Substitutions in an antibody Fv against a CND01770-like protein from Daldinia

The target was a CND01770-like protein from Daldinia, or possibly one domain of it, with the sequence MYIPSAQSVLTAGLALTGTLREPRTVAEGSVMDYAVEKCKDSEGNTRCTKPFLVTKSTCYQLEWSTEGTLTHTTAEVRDVKSGELVFYRDTNGDWTPEKGELVYLDFKPKIPATGNQTVDYVVRTCE

The starting Fv, numbered sequentially along each of its heavy and light chains, was VH: EVKLEESGGGLVQPGGSMKLSCAASGFTFSDYYMDWVRQSPEKGLEWVAEIKSKGHNYAIHYAESVKGRFTVSRDDSKSSVYLQMNSLRAEDTGIYYCSGDDARYWGQGTLVTVSA VL: QVVLTQSPGIMSASPGEKVTITCSASSSRPFMYWFQQKPGTSPKLWIYSTRRIRSGVPARFRGSGSGTSYSLTISRMEAEDAATYYCQQKYIGYITFGGGTKLEIK

The two are predicted to dock like this:
Amino acid sequence: MYIPSAQSVLTAGLALTGTLREPRTVAEGSVMDYAVEKCKDSEGNTRCTKPFLVTKSTCYQLEWSTEGTLTHTTAEVRDVKSGELVFYRDTNGDWTPEKGELVYLDFKPKIPATGNQTVDYVVRTCE
Amino acid sequence: EVKLEESGGGLVQPGGSMKLSCAASGFTFSDYYMDWVRQSPEKGLEWVAEIKSKGHNYAIHYAESVKGRFTVSRDDSKSSVYLQMNSLRAEDTGIYYCSGDDARYWGQGTLVTVSA
Amino acid sequence: QVVLTQSPGIMSASPGEKVTITCSASSSRPFMYWFQQKPGTSPKLWIYSTRRIRSGVPARFRGSGSGTSYSLTISRMEAEDAATYYCQQKYIGYITFGGGTKLEIK
Repeated sequence: MYIPSAQSVLTAGLALTGTLREPRTVAEGSVMDYAVEKCKDSEGNTRCTKPFLVTKSTCYQLEWSTEGTLTHTTAEVRDVKSGELVFYRDTNGDWTPEKGELVYLDFKPKIPATGNQTVDYVVRTCE
Repeated sequence: EVKLEESGGGLVQPGGSMKLSCAASGFTFSDYYMDWVRQSPEKGLEWVAEIKSKGHNYAIHYAESVKGRFTVSRDDSKSSVYLQMNSLRAEDTGIYYCSGDDARYWGQGTLVTVSA
Repeated sequence: QVVLTQSPGIMSASPGEKVTITCSASSSRPFMYWFQQKPGTSPKLWIYSTRRIRSGVPARFRGSGSGTSYSLTISRMEAEDAATYYCQQKYIGYITFGGGTKLEIK
């Protein structure tokens, strides 16, 4: 492998430093009406995220936030192609996928919920 | 109507022990996380401990300042959460609140005074 | 542990003034929460998920920020807004509060 110039080394160093020091956001947003059993209700509302790619053996932080009763929400990670459950968490925390795949989050209430059902979420690499 | 009521506070000497209780009503207690938060003039609000719901296997977390000295527990059949405080220090003095549903509900607090 | 530093510690504002209270986090957080507390009462959740105001909270309140810098803003100060405000962060197994900002009416 070629050793780059001083400018290239600085750029590579900054990239490595940035990657190692700060979590990188891979998905974020808001979903509403998560009390619906499916990703889409009869009115087209959804509680699922847009798809995002995860890579094998990379650590991801799954964090989400709701108001009050809605904090009893399970974050399900599902494969886009099959819809099958790949992973889940009942609380904010980490996940290290066993393979690379395109996934989405499906936020399901653990108890029946009424009122504000907005779920705000952020998925970042760990570090 | 959701109600949280703390009890068990009072005066205790340094090194002593005290057990706080929080009785809850107006919601299905076993479905909710419960927290203890204390407040003093010097430190303001300080989170103390959390015990999660049955659905999260009653997982427990403590603030570093109380780890090893305090024990949180719950009895879902009595809709109650408890805080056993041992090896009390002057810095533990404050109003102790229980809170539920991710800090949506708060009790009125019970005063704990650690003084010789 | 994530340390939250609020600024200012104490401030005064006249009725109608815009008020901004800041909260700095020692490491990046995705969400910030705000509580209002008046003397002799327990804290009340005021703003959750950084910018979402709780039902019953006046529309003049706003939350904003990202990363390590967050703020609570009152567009037009009212006498009833005099209180102490606390920011809070939640992380895996850890909850911390800021030191508080006492807001007084002039």

All structures and outcomes were computed, and none was measured experimentally.

(1) The heavy Asp31Tyr/light Lys90Gln/light Ile92Asn variant looked, in the prediction, like a better binder than the starting design. In CDR-L3, Ile92 had rested against target Gly93, whereas Asn92 hydrogen-bonded to target Arg89 and, through its backbone, to target Asn92. Light Gln90 also made a backbone hydrogen bond to target Asn92, where the lysine had held no steady contact. In CDR-H1, Tyr31 kept the aspartate's contact with target Ile111 and added a backbone hydrogen bond to target His72. Neutral amides plausibly suited the polar surface facing CDR-L3, although no single substitution could be credited. All three were carried forward.

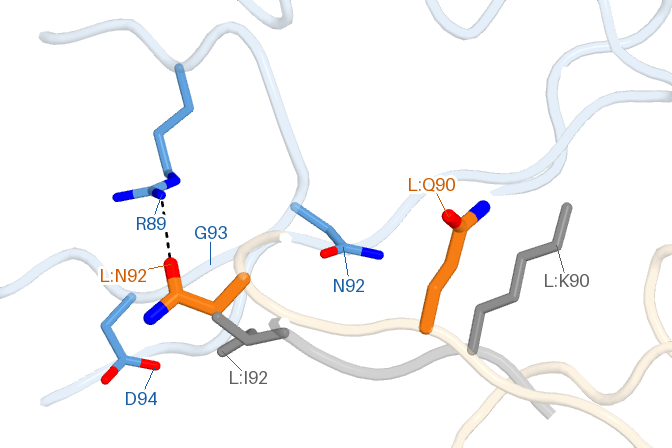
Light Ile92Asn and Lys90Gln beside target Arg89, Asn92, Gly93 and Asp94, with old side chains in gray, new ones in orange and target residues in blue. Here and below, any dashes link polar atoms that lie close in one sampled model; the text goes by what most predictions agree on, which may be fewer bonds.

(2) According to the prediction, heavy His56Phe bound the target better than the best design so far. This CDR-H2 histidine had lain against target Asp90 and Lys110, and phenylalanine retained both while reaching target Thr74. Heavy Lys52 also gained a salt bridge with target Asp90, and heavy Arg104 a hydrogen bond to the backbone of target Glu67. The larger, less polar ring may have covered the threonine methyl group and the lysine's aliphatic stem more effectively. It was retained.

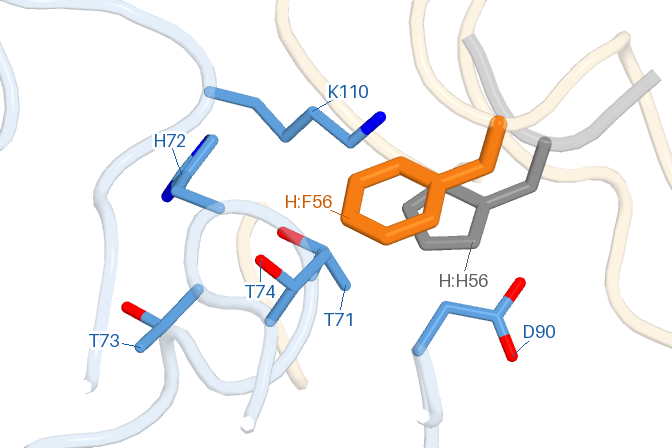
Heavy His56Phe with target His72, Thr74, Asp90 and Lys110.

(3) With light Ser49Gln, predicted binding came out far weaker than for the best design so far. The CDR-L2 serine had hydrogen-bonded to target Ser65 and Asp120. Glutamine still bonded to Asp120, but now engaged the backbone of Ser65 and pressed against target Ser65 and Thr66. The Lys52 salt bridge in the heavy chain was lost, as were backbone hydrogen bonds from light Gln90 and Asn92 to target Asn92. These distant losses suggested that the longer side chain had shifted the Fv from a site with room only for a short one. Serine was kept.

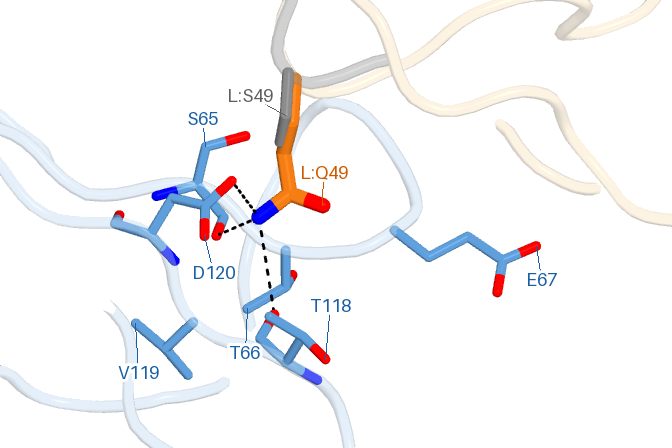
Light Ser49Gln with target Ser65, Thr66 and Asp120.

(4) Light Pro30Gly made for a better predicted binder against the target. The CDR-L1 proline had leaned on target Glu63 and Val122, while glycine formed a backbone hydrogen bond to Glu63. Proline lacks an amide hydrogen, so its removal probably freed the loop to donate this bond. Light Tyr91 also reached target Gln61. The gain came despite the loss of salt bridges from heavy Lys52 to target Asp90 and from light Arg29 to target Glu63, and of the heavy Arg104 hydrogen bond. Glycine was carried forward.

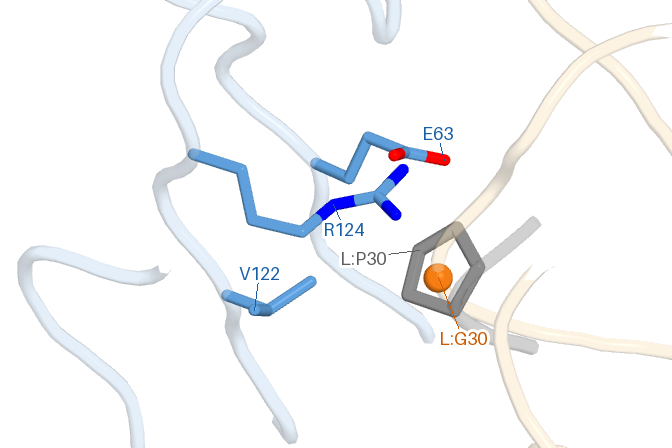
Light Pro30Gly with target Glu63, Val122 and Arg124.

(5) Against the best design so far, light Arg29Ser lost on predicted affinity. The CDR-L1 arginine had only grazed target Gln61, Glu63 and Arg124. Serine made a backbone hydrogen bond to Arg124, but the neighboring light Ser28 lost its own. This exchange did not clearly explain the decline, although a positive charge near Glu63 may have helped even without a steady salt bridge. Arginine remained.

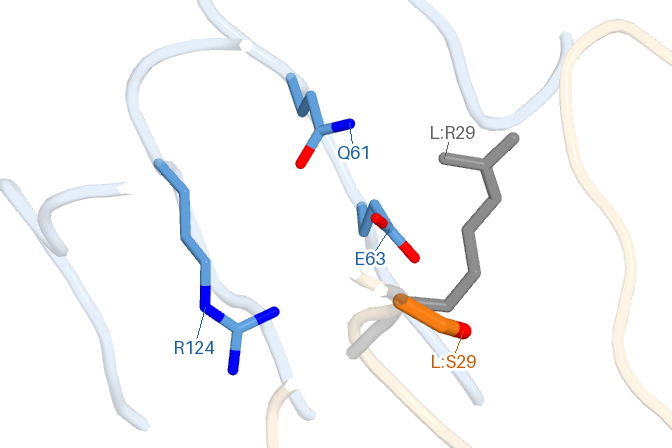
Light Arg29Ser with target Gln61, Glu63 and Arg124.

(6) The heavy Gly55Asp variant was modelled as a worse binder than the best design so far. Both residues at this CDR-H2 position merely skimmed target Lys110, so the added carboxylate found no salt bridge. Contacts elsewhere actually grew, including the return of the salt bridge between heavy Lys52 and target Asp90, and thus did not account for the result. The loop may have needed a backbone conformation more accessible to glycine, which was kept.

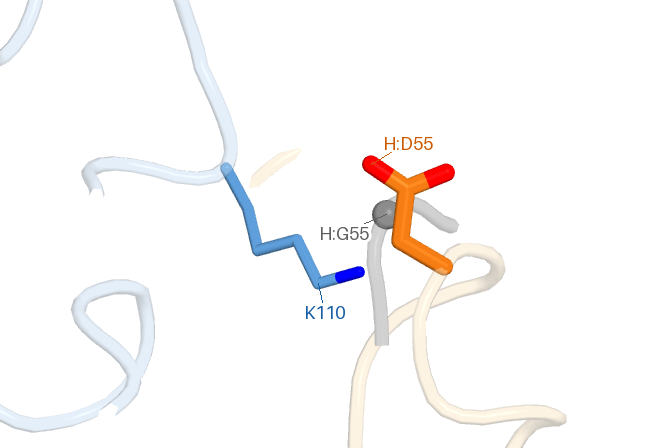
Heavy Gly55Asp with target Lys110.

(7) The heavy Tyr33His/Asp102Gly variant was predicted to bind better than the best design so far. In CDR-H1, His33 preserved the tyrosine's hydrogen bond to the backbone of target Thr71, while its ring lay against target His72 instead of Thr71. In CDR-H3, Asp102 had only brushed the target loop from Glu67 to Leu70, whereas the Gly102 backbone hydrogen-bonded to target Thr69, including its main chain. Heavy Glu50 and light Ile95 now met target Leu70, and heavy Arg104 met target Glu67. Smaller residues, and one less negative charge near Glu67, may have let this loop settle between the chains. The two effects could not be separated, and both substitutions were adopted.

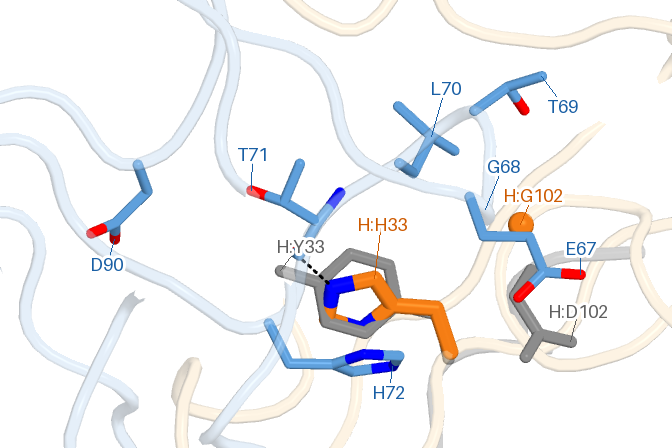
Heavy Asp102Gly and Tyr33His with target Glu67 through His72.

(8) With light Ser28Arg/Arg29Trp, computed binding was weaker than for the best design so far. In CDR-L1, Ser28 had made backbone hydrogen bonds to target Gln61, Arg124 and Glu127, and a side-chain bond to Arg124. Arg28 instead lay against target Pro23. Arg29, which in the best design so far touched target Glu63 and bonded through its backbone to Arg124, gave way to a tryptophan with only glancing contact. Added bulk, or a positive charge at position 28 near target Arg124, probably disrupted this polar network. Neither substitution was kept.

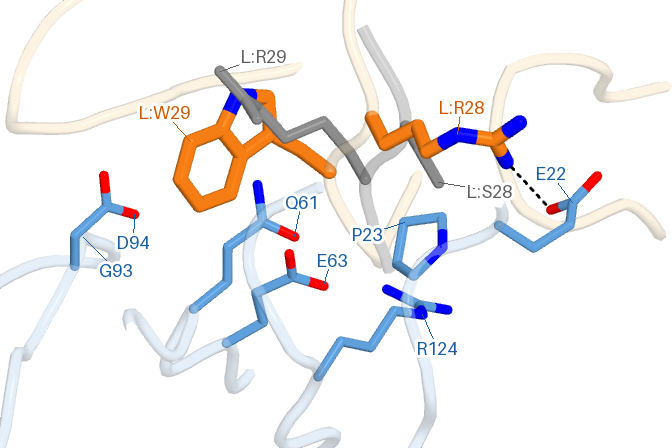
Light Arg29Trp and Ser28Arg with target Pro23, Gln61, Glu63 and Arg124.

(9) Heavy His33Ser/Gly55Ile gave a worse predicted binder than the best design so far. Ser33 touched target Thr71 but lacked the histidine's hydrogen bond to its backbone and the contact with target His72. Ile55 settled against target Lys110 and Ile111, which glycine had scarcely reached. Light Tyr33 and Leu45 meanwhile lost their hold on target Gly68 and Glu67, respectively. Serine may have been too short to secure that loop, but the loss of Gly55, unfavorable in design 6, could also have contributed. Both were discarded.

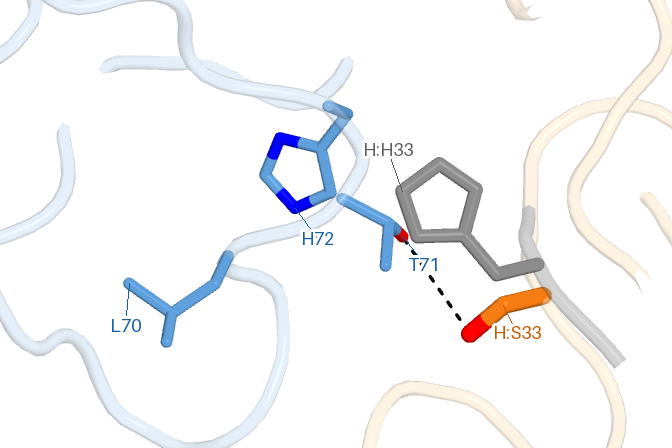
Heavy His33Ser with target Leu70, Thr71 and His72.

(10) The light Phe31Tyr/Tyr91Glu variant lost heavily on predicted affinity to the best design so far. It could not be placed reliably on the target, so its contacts were unknown. Phe31 in CDR-L1 had lain across two target strands, covering Glu63 to Ser65 and Asp120 to Val122, where an extra hydroxyl might not have fitted. Tyr91 in CDR-L3 had contacted target Gln61, Glu63, Asn92 and Gly93, and hydrogen-bonded to the Gly93 backbone and target Asp94. Glutamate would have removed that ring and placed a negative charge near acidic residues. Either change could have been responsible, and neither was retained.

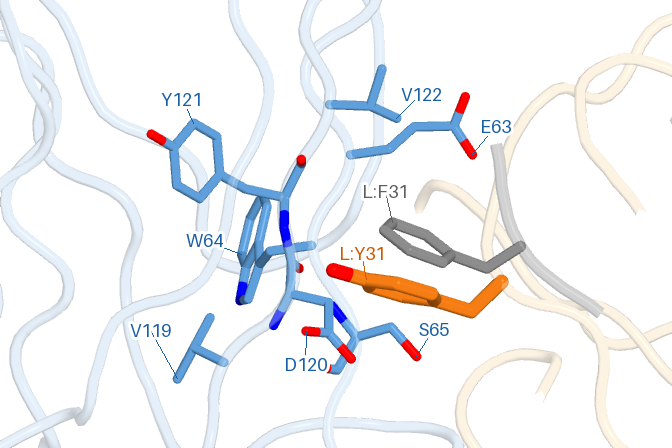
Light Phe31Tyr, laid onto the earlier design's pose, with target Glu63 to Ser65 and Asp120 to Val122.

(11) Heavy Asp35Thr/light Tyr48Leu looked like a worse binder than the best design so far in the model. Neither residue at heavy position 35, in CDR-H1, made steady target contact. The light framework residue Tyr48 had supported target Thr66 and Glu67, but leucine reached only Glu67. Despite scattered gains elsewhere, heavy Tyr31 lost target Ala113 and Thr114, and heavy Tyr32 lost Thr114. The broad ring may have supported the target loop better, though an indirect effect of Thr35 could not be excluded. The pair was set aside.

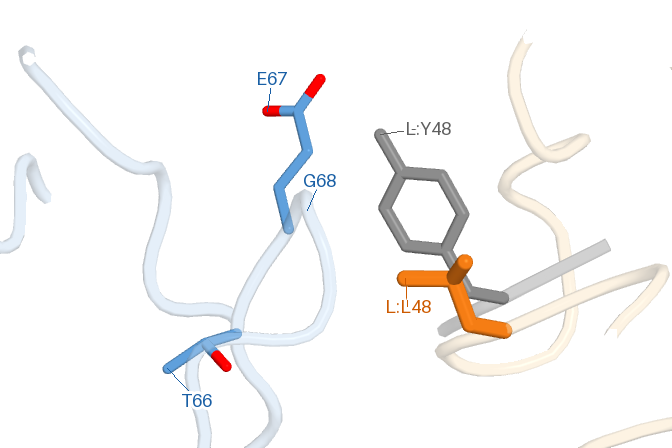
Light Tyr48Leu with target Thr66, Glu67 and Gly68.

(12) According to the prediction, heavy Phe56Pro/heavy Gly102Tyr/light Phe31Tyr bound far worse than the best design so far. No dependable binding arrangement emerged. Proline removed the ring that had rested on target His72, Asp90 and Lys110, and Tyr102 introduced bulk where the glycine backbone had approached target Thr69. Light Phe31Tyr again altered the ring spanning the target strands. Its presence in design 10 as well made it suspect, but it was never examined alone. None was carried forward.

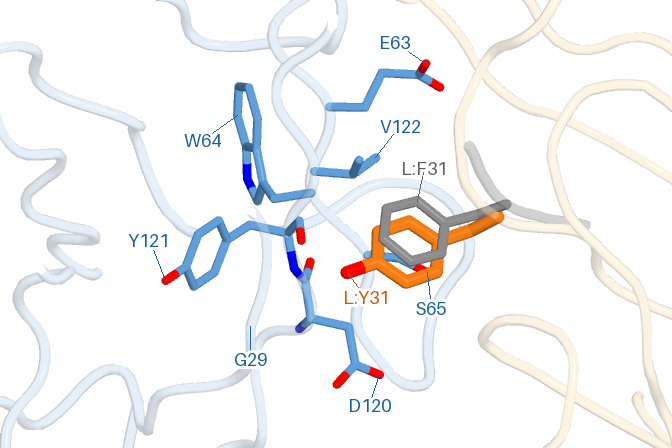
Light Phe31Tyr, superimposed on the earlier design's pose, with target Glu63, Trp64, Ser65, Asp120, Tyr121 and Val122.

(13) With heavy Tyr31Leu/light Arg29Asn, modelled binding came out weaker than for the best design so far. Heavy Tyr31 had extended across target Ile111, Ala113 and Thr114, whereas leucine reached only Ile111. Light Asn29 lost the arginine's contact with target Glu63 and its backbone hydrogen bond to target Arg124. Both replacements seemed too short to preserve the earlier contacts, though their shares in the decline were unknown. Both were rejected.

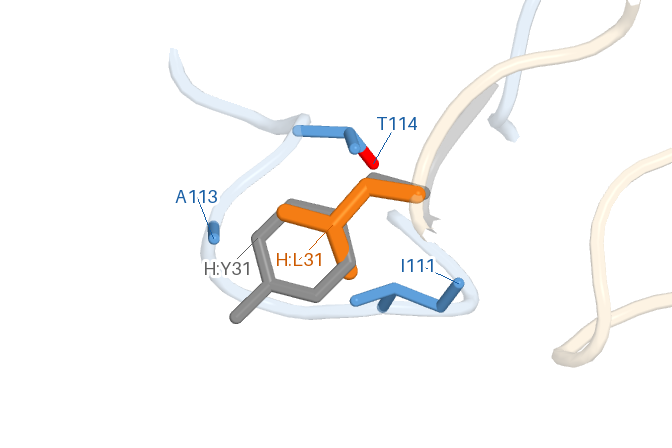
Heavy Tyr31Leu with target Ile111, Ala113 and Thr114.

(14) Heavy Tyr31Arg/heavy Asp101Glu/light Gly30Thr made for a worse predicted binder than the best design so far. Arg31 kept target Ile111 and made a backbone hydrogen bond to target His72, but gave up target Ala113 and Thr114. In CDR-H3, Asp101 had lain against His72 and hydrogen-bonded to it, whereas the longer glutamate only brushed Thr114. Thr30 kept the backbone bond to target Glu63, added side-chain bonds to Glu63 and target Arg124, and touched target Val122. However, light Ser28 lost its side-chain bond to Arg124, and light Phe31 lost Val122. Threonine thus seemed partly to displace its neighbors, but no substitution could be singled out, and none was kept.

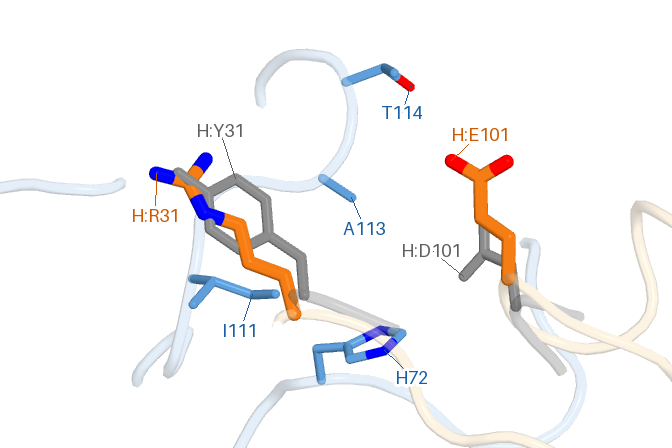
Heavy Tyr31Arg and Asp101Glu with target His72, Ile111, Ala113 and Thr114.

Design 7 was the best overall, with a confidently modelled interface and far better predicted binding than the start. It carried heavy Asp31Tyr/Tyr33His/His56Phe/Asp102Gly and light Pro30Gly/Lys90Gln/Ile92Asn, giving the sequence VH: EVKLEESGGGLVQPGGSMKLSCAASGFTFSYYHMDWVRQSPEKGLEWVAEIKSKGFNYAIHYAESVKGRFTVSRDDSKSSVYLQMNSLRAEDTGIYYCSGDGARYWGQGTLVTVSA VL: QVVLTQSPGIMSASPGEKVTITCSASSSRGFMYWFQQKPGTSPKLWIYSTRRIRSGVPARFRGSGSGTSYSLTISRMEAEDAATYYCQQQYNGYITFGGGTKLEIK

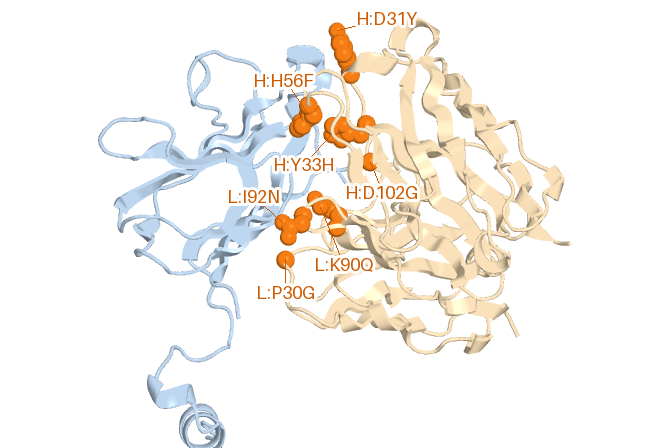
The final complex, with the target in pale blue, the binder in pale orange and side chains that differ from the start as orange spheres.

The predictions favored a binder that enclosed the target segment from Thr66 to His72 and lay closely against the adjoining strands. Aromatic rings supplied broad contact: light Phe31 across the strands, light Tyr91 by target Gly93 and Asp94, light Tyr48 under target Thr66 and Glu67, heavy Phe56 by target Asp90 and Lys110, and heavy Tyr31 over target Ile111, Ala113 and Thr114. Small residues suited close approaches, with glycine at light 30 and heavy 102 allowing backbone hydrogen bonds, and serine at light 28 and 49 supplying short polar groups. Heavy His33 and Asp101 held target Thr71 and His72, and amides at light 90 and 92 faced target Asn92 and, for the latter, Arg89. Light Arg52 and Arg54, never varied, paired with target Asp120 and Glu67.

The clearest changes to avoid, each examined alone, were glutamine at light 49, serine in place of light Arg29 and aspartate in place of heavy Gly55. With less certainty, because the substitutions came in combination, the predictions also disfavored enlarging the other small residues, replacing heavy His33 or Asp101, and altering the aromatic contacts, particularly light Phe31 and Tyr91.